Nanobody variants against a Sulfolobaceae DUF424 protein

A site built largely from β-strands poses two chemical problems: its exposed backbone needs hydrogen-bond partners when water leaves, and its nonpolar side chains need a cover of matching shape. Here the site belongs to a DUF424 domain-containing protein from Sulfolobaceae, and the binder is a nanobody. All structures and changes in binding are computed, not measured.

Target sequence: MKVSLNIIRREGYVFVNICEPELIGKTFKEGEVNLVINKEFYEGQEVSLDYAFSLLDEANVVSIVGNKIIEEAVKRGFLKEEGVISIQGVKFAQIYNM

Starting binder: QVQLVESGGGLVQAGGSLRLSCAASGFTYGFPPMAWYRQAPGKQRELVAAILGPGLLLYADFVKGRFTISRGNAKNTVYLQMNSLSVEDTAVYYCATGERLTSSERFDYWGQGTQVTVSS

Predicted structure:
């Protein structure tokens, strides 16, 4: 499985952003709310899921967007189901490393 | 302890612009979810915009592209750029945050609010 990986370094923090490529830059509307998946943060290099997951401990903040990525992250124990948010059928989670 | 400080409110003519700022302090890590809500007299508090994580933004439908939420260069600071303001945007605007994004969309910490008044 290929995913988009974008690594951002800002103000001494490292962000690892992992997203299913087809979701990048889309807006999802549900009722009175619009979810925007910002291209600037999520568009990056296409890599294997295993490579992306090897970077989770190297970031201060990990952002994961996409149903298949999230399901695999929960299965492997990187995320708890309680930390997963679903908006308009799109799953999202964050991991904070200090 | 977590503290939120809003600023940037004021009086503006219809069609005008304001930029609201919210600085959060007292967290043990630097990038909590942050949101703007508003409450007009006699109405319920309503979501305006939120940053849920890097690059994940929510906007209320009534915003219609007029407002932009963003993070600033300063740690745990968010802005709400409000353009094309109308009288219906008159309200107290509140910043809110929590240590964790939850499915209930409840935030644990709220600022005291900043008044935005749009004159015709």
């Amino acid at each position: 499985m290929k995913v988009s990986l974008n690594i951002i370094r800002r103000e001494g923090y490292v962000f690892v952003n992992i997203c299913e490529p087809e979701l990048i830059g889309k807006t999802f509307k549900e009722g009175e709310v619009n979810l925007v998946i910002n291209k600037e943060f999520y568009e990056g290099q296409e890599v294997s899921l295993d490579y992306a997951f090897s970077l989770l401990d190297e970031a201060n903040v990990v952002s994961i967007v996409g149903n298949k990525i999230i399901e695999e992250a929960v299965k492997r124990g990187f995320l708890k189901e309680e930390g997963v948010i679903s908006i308009q059928g799109v799953k999202f989670a964050q991991i904070y490393n200090m | 302890q977590v503290q939120l400080v809003e600023s940037g409110g004021g009086l503006v003519q219809a069609g005008g612009s304001l930029r609201l700022s919210c600085a959060a302090s007292g967290f043990t890590y630097g990038f909590p979810p942050m949101a703007w809500y508003r409450q007009a007299p006699g109405k319920q508090r309503e979501l305006v915009a939120a940053i849920l994580g890097p690059g994940l933004l929510l906007y209320a439908d009534f915003v219609k592209g007029r407002f932009t939420i963003s993070r600033g260069n300063a740690k745990n600071t968010v802005y709400l750029q409000m353009n094309s303001l109308s009288v219906e945007d008159t309200a107290v605007y509140y910043c809110a945050t929590g240590e964790r994004l939850t499915s209930s969309e409840r935030f644990d910490y709220w600022g005291q609010g900043t008044q935005v008044t749009v004159s015709s």

Numbering is sequential along each chain, with no antibody scheme. Each round edits the parent sequence, meaning the best binder so far.

Round 1. The edit is Leu56 to Gln, in CDR2, where leucine nestles among the target's Leu35, Ile37, Tyr42, Val65 and Phe92. With this edit, the binder is predicted to grip the target far worse. No dependable bound arrangement emerges, probably because a polar amide is costly to bury among such nonpolar neighbors.

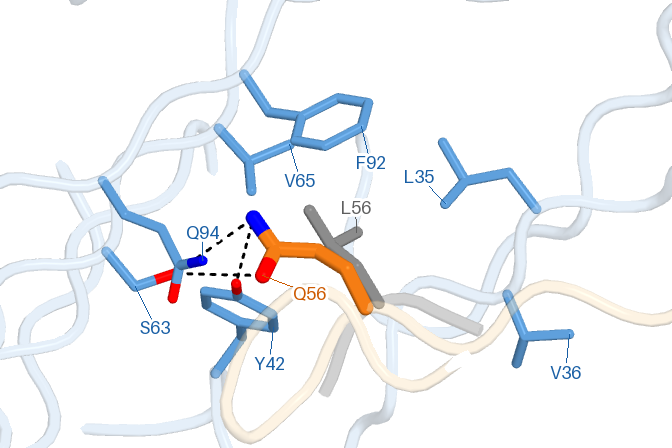
Leu56 to Gln, with the old side chain gray, the new one orange, and target residues including Leu35, Tyr42, Val65 and Phe92 blue. Throughout, dashed lines are the polar contacts of just the one model drawn; the discussion ignores those that don't recur across predictions.

Round 2. Glu105 to Leu changes a CDR3 residue with no lasting target contact. Introducing it raises the predicted affinity. Leucine rests against the target's Ile87, which suggests that a nonpolar side chain can use a surface that the carboxylate cannot. The edit joins the parent sequence.

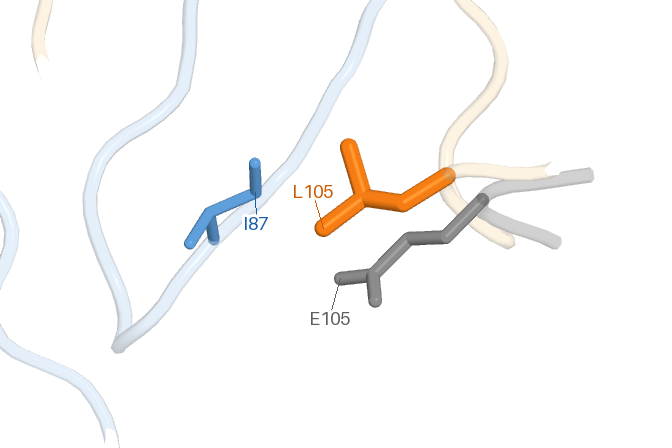
Glu105 to Leu beside target Ile87.

Round 3. Gly55 to Ile alters a CDR2 residue whose backbone hydrogen-bonds to that of target Asn38. Following this edit, the binder is expected to bind far more weakly. It cannot be placed reliably on the target. The loop may need a backbone geometry that glycine adopts easily and a branched residue resists.

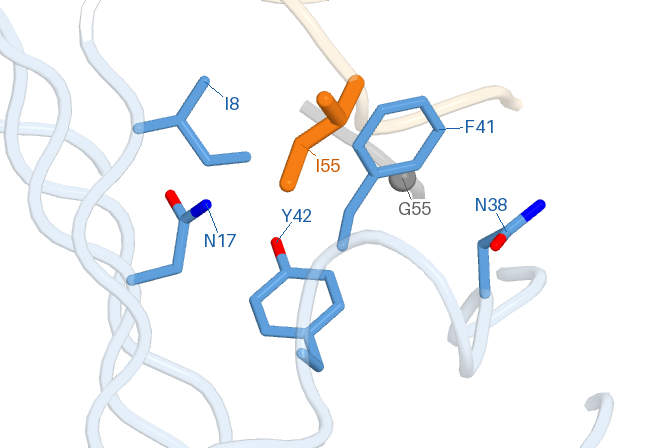
Gly55 to Ile near target Asn38, Phe41 and Tyr42.

Round 4. Phe31 to Asn in CDR1 comes with Leu101 to Pro in CDR3. Phe31 touches target Phe15 and makes a backbone hydrogen bond to target Tyr96, while Leu101 covers target Ile85 and Phe92. The variant is modelled as a compromised binder. Asn31 only grazes Tyr96, Pro101 keeps just Phe92, and CDR2 loses some packing. Reduced nonpolar burial is a likely cause, though neither edit is isolated.

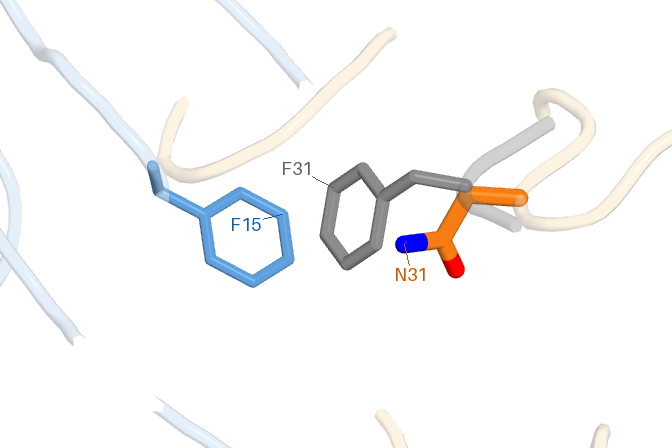
Phe31 to Asn beside target Phe15.

Round 5. Thr28 to Ile accompanies Leu56 to His. Thr28, in CDR1, has no regular partner, whereas Leu56 lies against target Leu35, Ile37 and Phe92. With both edits, the predicted grip is far worse, and no clear binding mode appears. A polar ring at 56 plausibly meets the same difficulty as glutamine, although Ile28 may contribute.

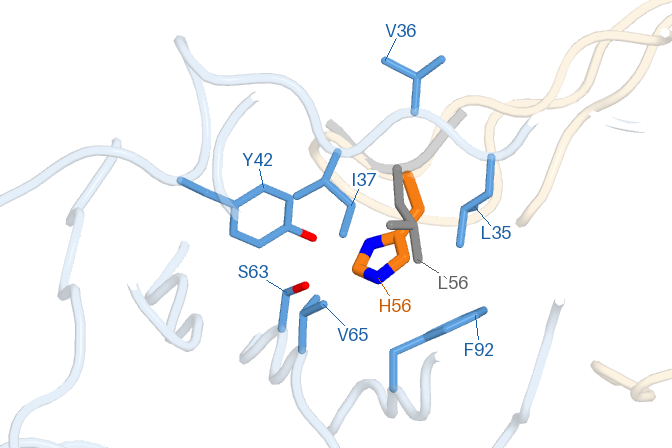
Leu56 to His, laid onto the parent's pose, among target Leu35, Ile37, Tyr42 and Phe92.

Round 6. Gly55 to Glu and Leu101 to Met alter the backbone partner of target Asn38 and the side chain covering target Ile85 and Phe92. Introducing the pair lowers the computed affinity. Glu55 leans on target Phe41 but loses the backbone bond, Met101 retains only Ile85, and the binder's Leu56 leaves target Ile37. The new contact apparently fails to repay these losses.

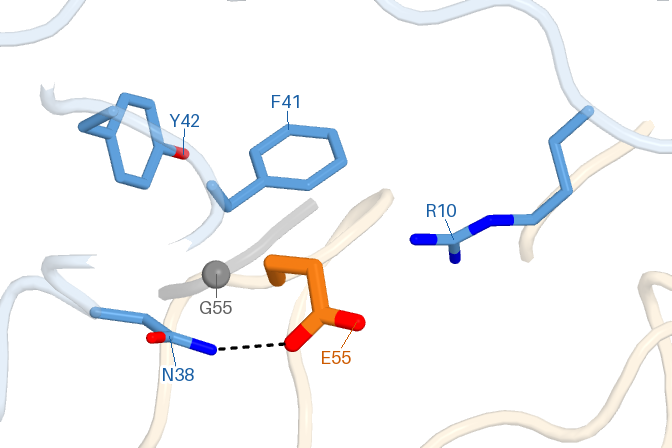
Gly55 to Glu with target Arg10, Asn38, Phe41 and Tyr42.

Round 7. Leu57 to Val and Leu58 to Tyr are adjacent CDR2 edits. Leu57 pairs its backbone with target Val36, and Leu58 sits on target Val33 and Leu35. Following these edits, predicted binding is far weaker. Val57 merely brushes target Asn34, and Tyr58 scarcely reaches Val33. The paired strands seem to separate, but either edit could be responsible.

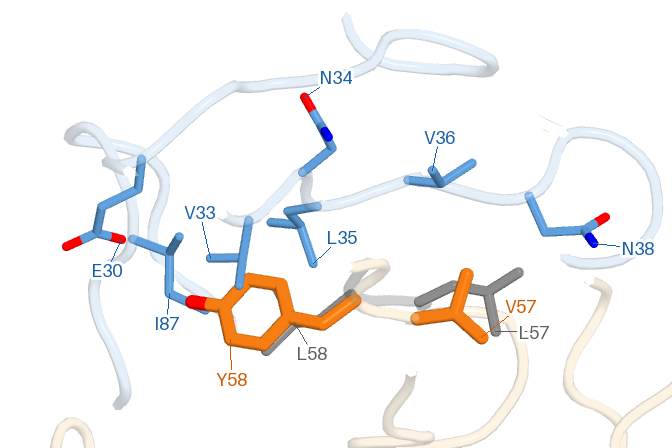
Leu57 to Val and Leu58 to Tyr along target Val33, Asn34, Leu35 and Val36.

Round 8. Pro54 to Arg is combined with Leu105 to Met. Pro54, in CDR2, contacts target Phe15 and Phe41 and hydrogen-bonds through its backbone to target Tyr42; Leu105 touches target Ile87. The variant behaves in the prediction as a weaker binder. Arg54 keeps both aromatic contacts but approaches target Arg10, while Met105 finds no stable partner. Charge repulsion and lost packing may both count.

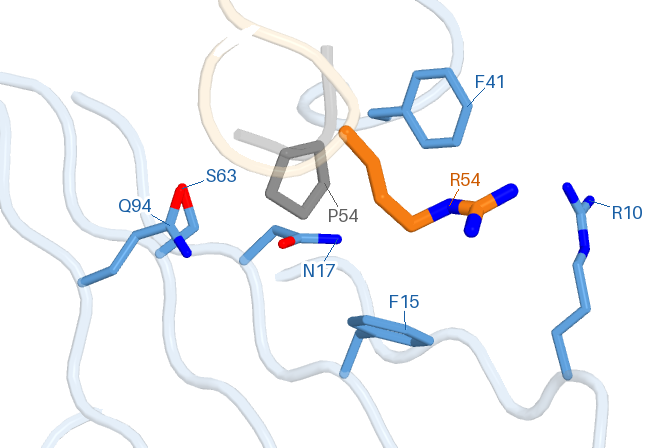
Pro54 to Arg near target Arg10, Phe15 and Phe41.

Round 9. The edits are Leu58 to Asn and Thr102 to Val. Leu58 covers target Val33 and Leu35, and Thr102, in CDR3, just skims target Ile85. With these edits, the binder is expected to grip far worse, and its position on the target becomes uncertain. Asparagine may be too short and polar to cover that patch, though Val102 cannot be excluded as a cause.

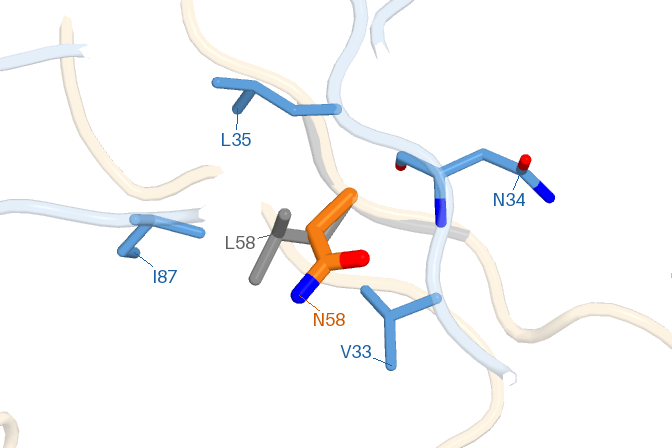
Leu58 to Asn, laid onto the parent's pose, beside target Val33, Leu35 and Ile87.

Round 10. Gly53 to Gln and Leu58 to Phe both fall in CDR2. Gly53 lightly touches target Gln94, and Leu58 rests on target Val33 and Leu35. Introducing them sharply lowers the predicted affinity, leaving no well-defined complex. Both add bulk, so crowding at either position is a reasonable guess.

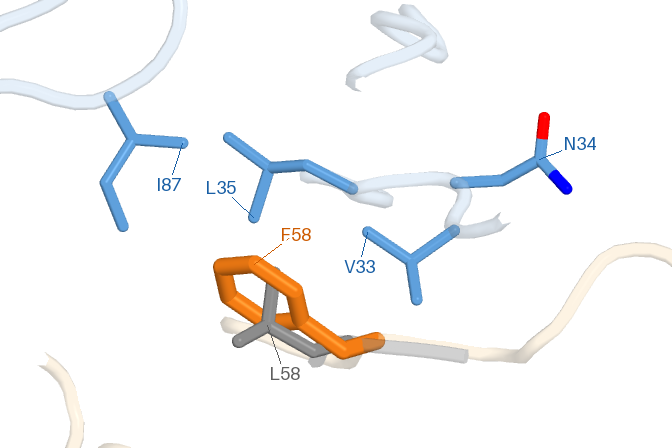
Leu58 to Phe with target Val33, Asn34, Leu35 and Ile87.

Round 11. Leu57 to Arg changes the residue whose backbone pairs with target Val36. Following this edit, the binder is computed to bind far more weakly. The backbone bond survives, the binder's Thr28 gains a backbone hydrogen bond to target Tyr13, and its Pro54 loses target Phe15. These modest shifts do not explain so large a drop.

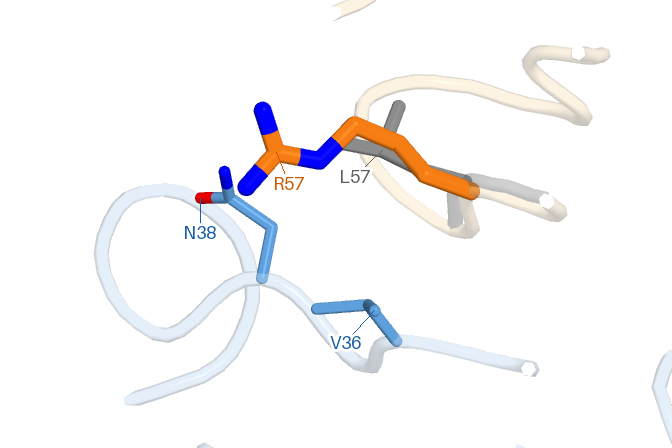
Leu57 to Arg beside target Val36 and Asn38.

Round 12. Leu58 to Gln replaces the side chain lying over target Val33 and Leu35. The variant is predicted to be about equivalent to the parent sequence, which keeps leucine. Gln58 preserves both contacts and hydrogen-bonds to target Gln88, while contacts elsewhere are both gained and lost. Its methylene groups probably stand in for leucine, with the amide reaching a polar partner.

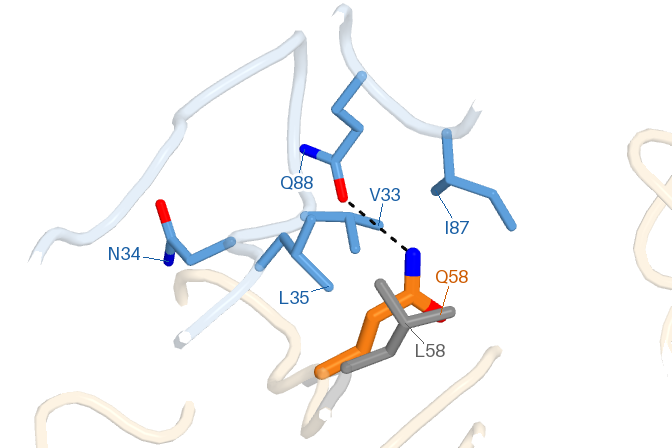
Leu58 to Gln among target Val33, Leu35, Ile87 and Gln88.

Round 13. Gly55 to Lys puts a long, charged side chain on the backbone partner of target Asn38. With this edit, the modelled grip is far worse, and no trustworthy placement results. Nonpolar, acidic and basic replacements have now all appeared in poorer variants, pointing to space or backbone shape more than charge.

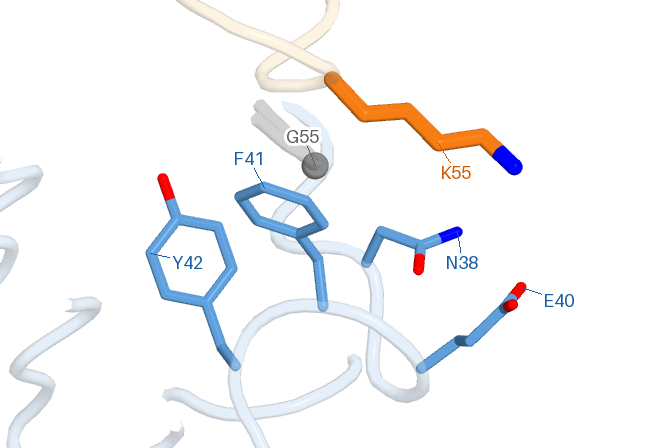
Gly55 to Lys near target Asn38, Glu40, Phe41 and Tyr42.

Round 14. Tyr29 to Arg edits a CDR1 residue that leans on target Tyr96. Introducing arginine raises the computed affinity. It keeps that contact, while the binder's Pro54 gains target Gln94 and its Leu56 loses target Ile37. A guanidinium group can lie against an aromatic ring and donate hydrogen bonds, which may suit Tyr96. The edit is carried forward.

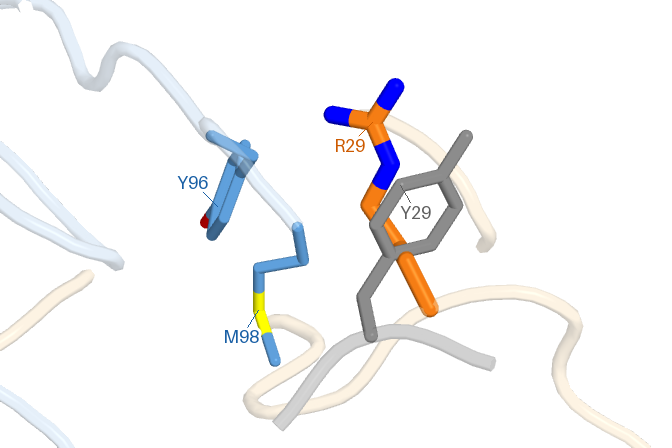
Tyr29 to Arg beside target Tyr96 and Met98.

Round 15. Leu101 to Phe and Thr102 to Met enlarge neighboring CDR3 residues. Leu101 contacts target Ile85 and Phe92, and Thr102 grazes Ile85. Following the edits, binding is predicted to be far weaker. Phe101 only brushes target Glu82, Met102 makes glancing contacts nearby, and the binder's Arg29 and Pro54 lose packing. The added bulk may displace CDR3 and shift the other loops.

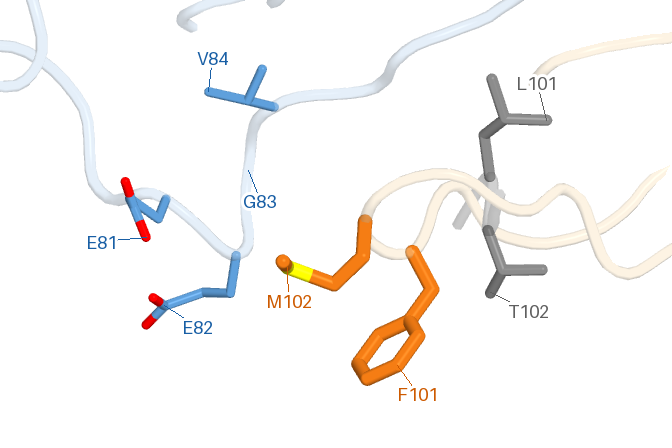
Leu101 to Phe and Thr102 to Met, with the parent laid onto the new pose, near target Glu81, Glu82, Gly83 and Val84.

Round 16. Gly55 to Ala is paired with Leu105 to Phe. Gly55 bonds to the backbone of target Asn38, and Leu105 meets target Ile87. The variant is modelled as a severely compromised binder. Ala55 touches target Asn38 and Phe41 without the backbone bond, Phe105 has no persistent contact, and the binder's Pro54 loses its bond to target Tyr42. Despite gains elsewhere in CDR2, even a methyl group may distort this loop, although Phe105 could share the blame.

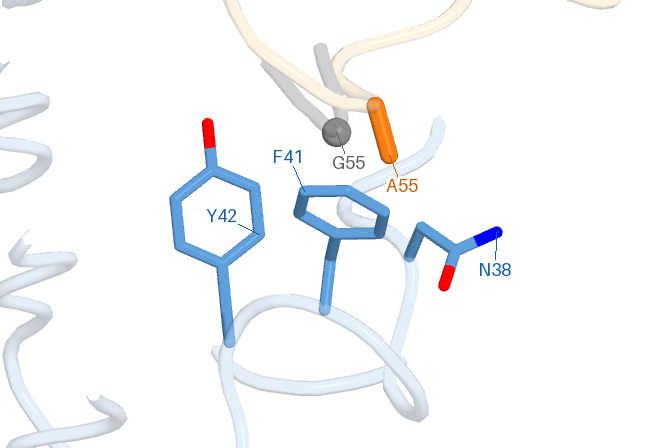
Gly55 to Ala with target Asn38, Phe41 and Tyr42.

Round 17. Tyr59 to Phe in CDR2 comes with Phe107 to Trp in CDR3. Tyr59 pairs its backbone with target Asn34 and lies on target Val36; Phe107 has no consistent target contact. With these edits, the binder is predicted to grip better, and both enter the parent sequence. Phe59 keeps the same interactions and Trp107 gains none, so the contacts neither explain the improvement nor assign it to one edit.

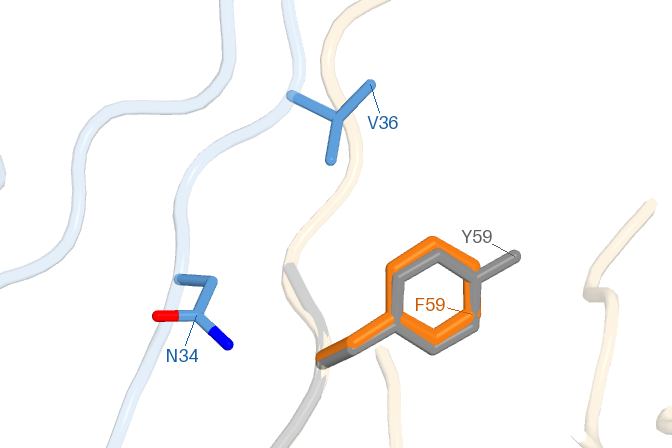
Tyr59 to Phe beside target Asn34 and Val36.

Round 18. Pro54 to Tyr replaces a compact ring that sits among target Phe15, Phe41, Ser63 and Gln94, with a backbone bond to target Tyr42. Introducing tyrosine greatly lowers the expected affinity. It contacts the target's Ile8, Arg10, Phe15 and Phe41 and hydrogen-bonds to Arg10 and, through its backbone, target Asn17. However, the Tyr42 bond disappears, as do the binder's links from Arg29, Asp61 and Leu101 to target Tyr96, Asn34 and Phe92, respectively. Accommodating the larger ring probably shifts the whole interface.

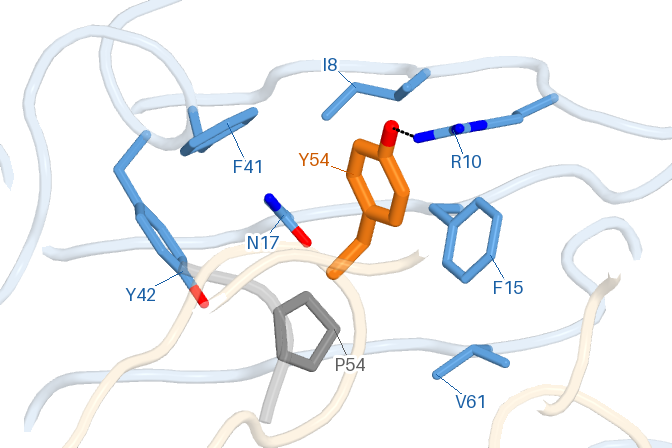
Pro54 to Tyr among target Ile8, Arg10, Phe15, Asn17 and Phe41.

The best design overall is that of round 17, carrying Tyr29 to Arg, Tyr59 to Phe, Glu105 to Leu and Phe107 to Trp. It is predicted to bind far better than the starting binder, with a well-defined interface.

Final binder: QVQLVESGGGLVQAGGSLRLSCAASGFTRGFPPMAWYRQAPGKQRELVAAILGPGLLLFADFVKGRFTISRGNAKNTVYLQMNSLSVEDTAVYYCATGERLTSSLRWDYWGQGTQVTVSS

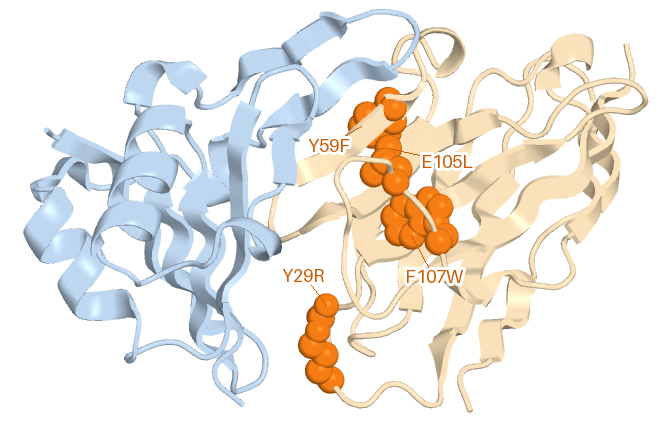
The whole final complex, with the target pale blue, the binder pale orange, and side chains that differ from the start as orange spheres.

The predictions favor a binder that pairs its backbone with the target's strand edge, using Gly55, Leu57, Phe59 and Asp61 against target Asn38, Val36, Asn34 and Glu32. Along this stretch they prefer compact proline at 54, glycine at 55 and leucine at 56, facing target Tyr42, Val65 and Phe92. Leucine is also preferred at 57, while 58 accepts leucine or glutamine, and the ring at 59 needs no hydroxyl.

Around that core, they favor the binder's Arg29 on target Tyr96, Phe31 against target Tyr13, Phe15 and Val61, and leucines at 101 and 105 covering target Ile85, Phe92 and Ile87. They disfavor a side chain at 55, polar groups at 56, arginine at 57 and large residues at 54. Aromatic rings at 58, 101 and 105 also look risky, though that evidence comes only from paired edits. Added contacts appear most useful when the backbone pairing and the nonpolar packing beside it stay in place.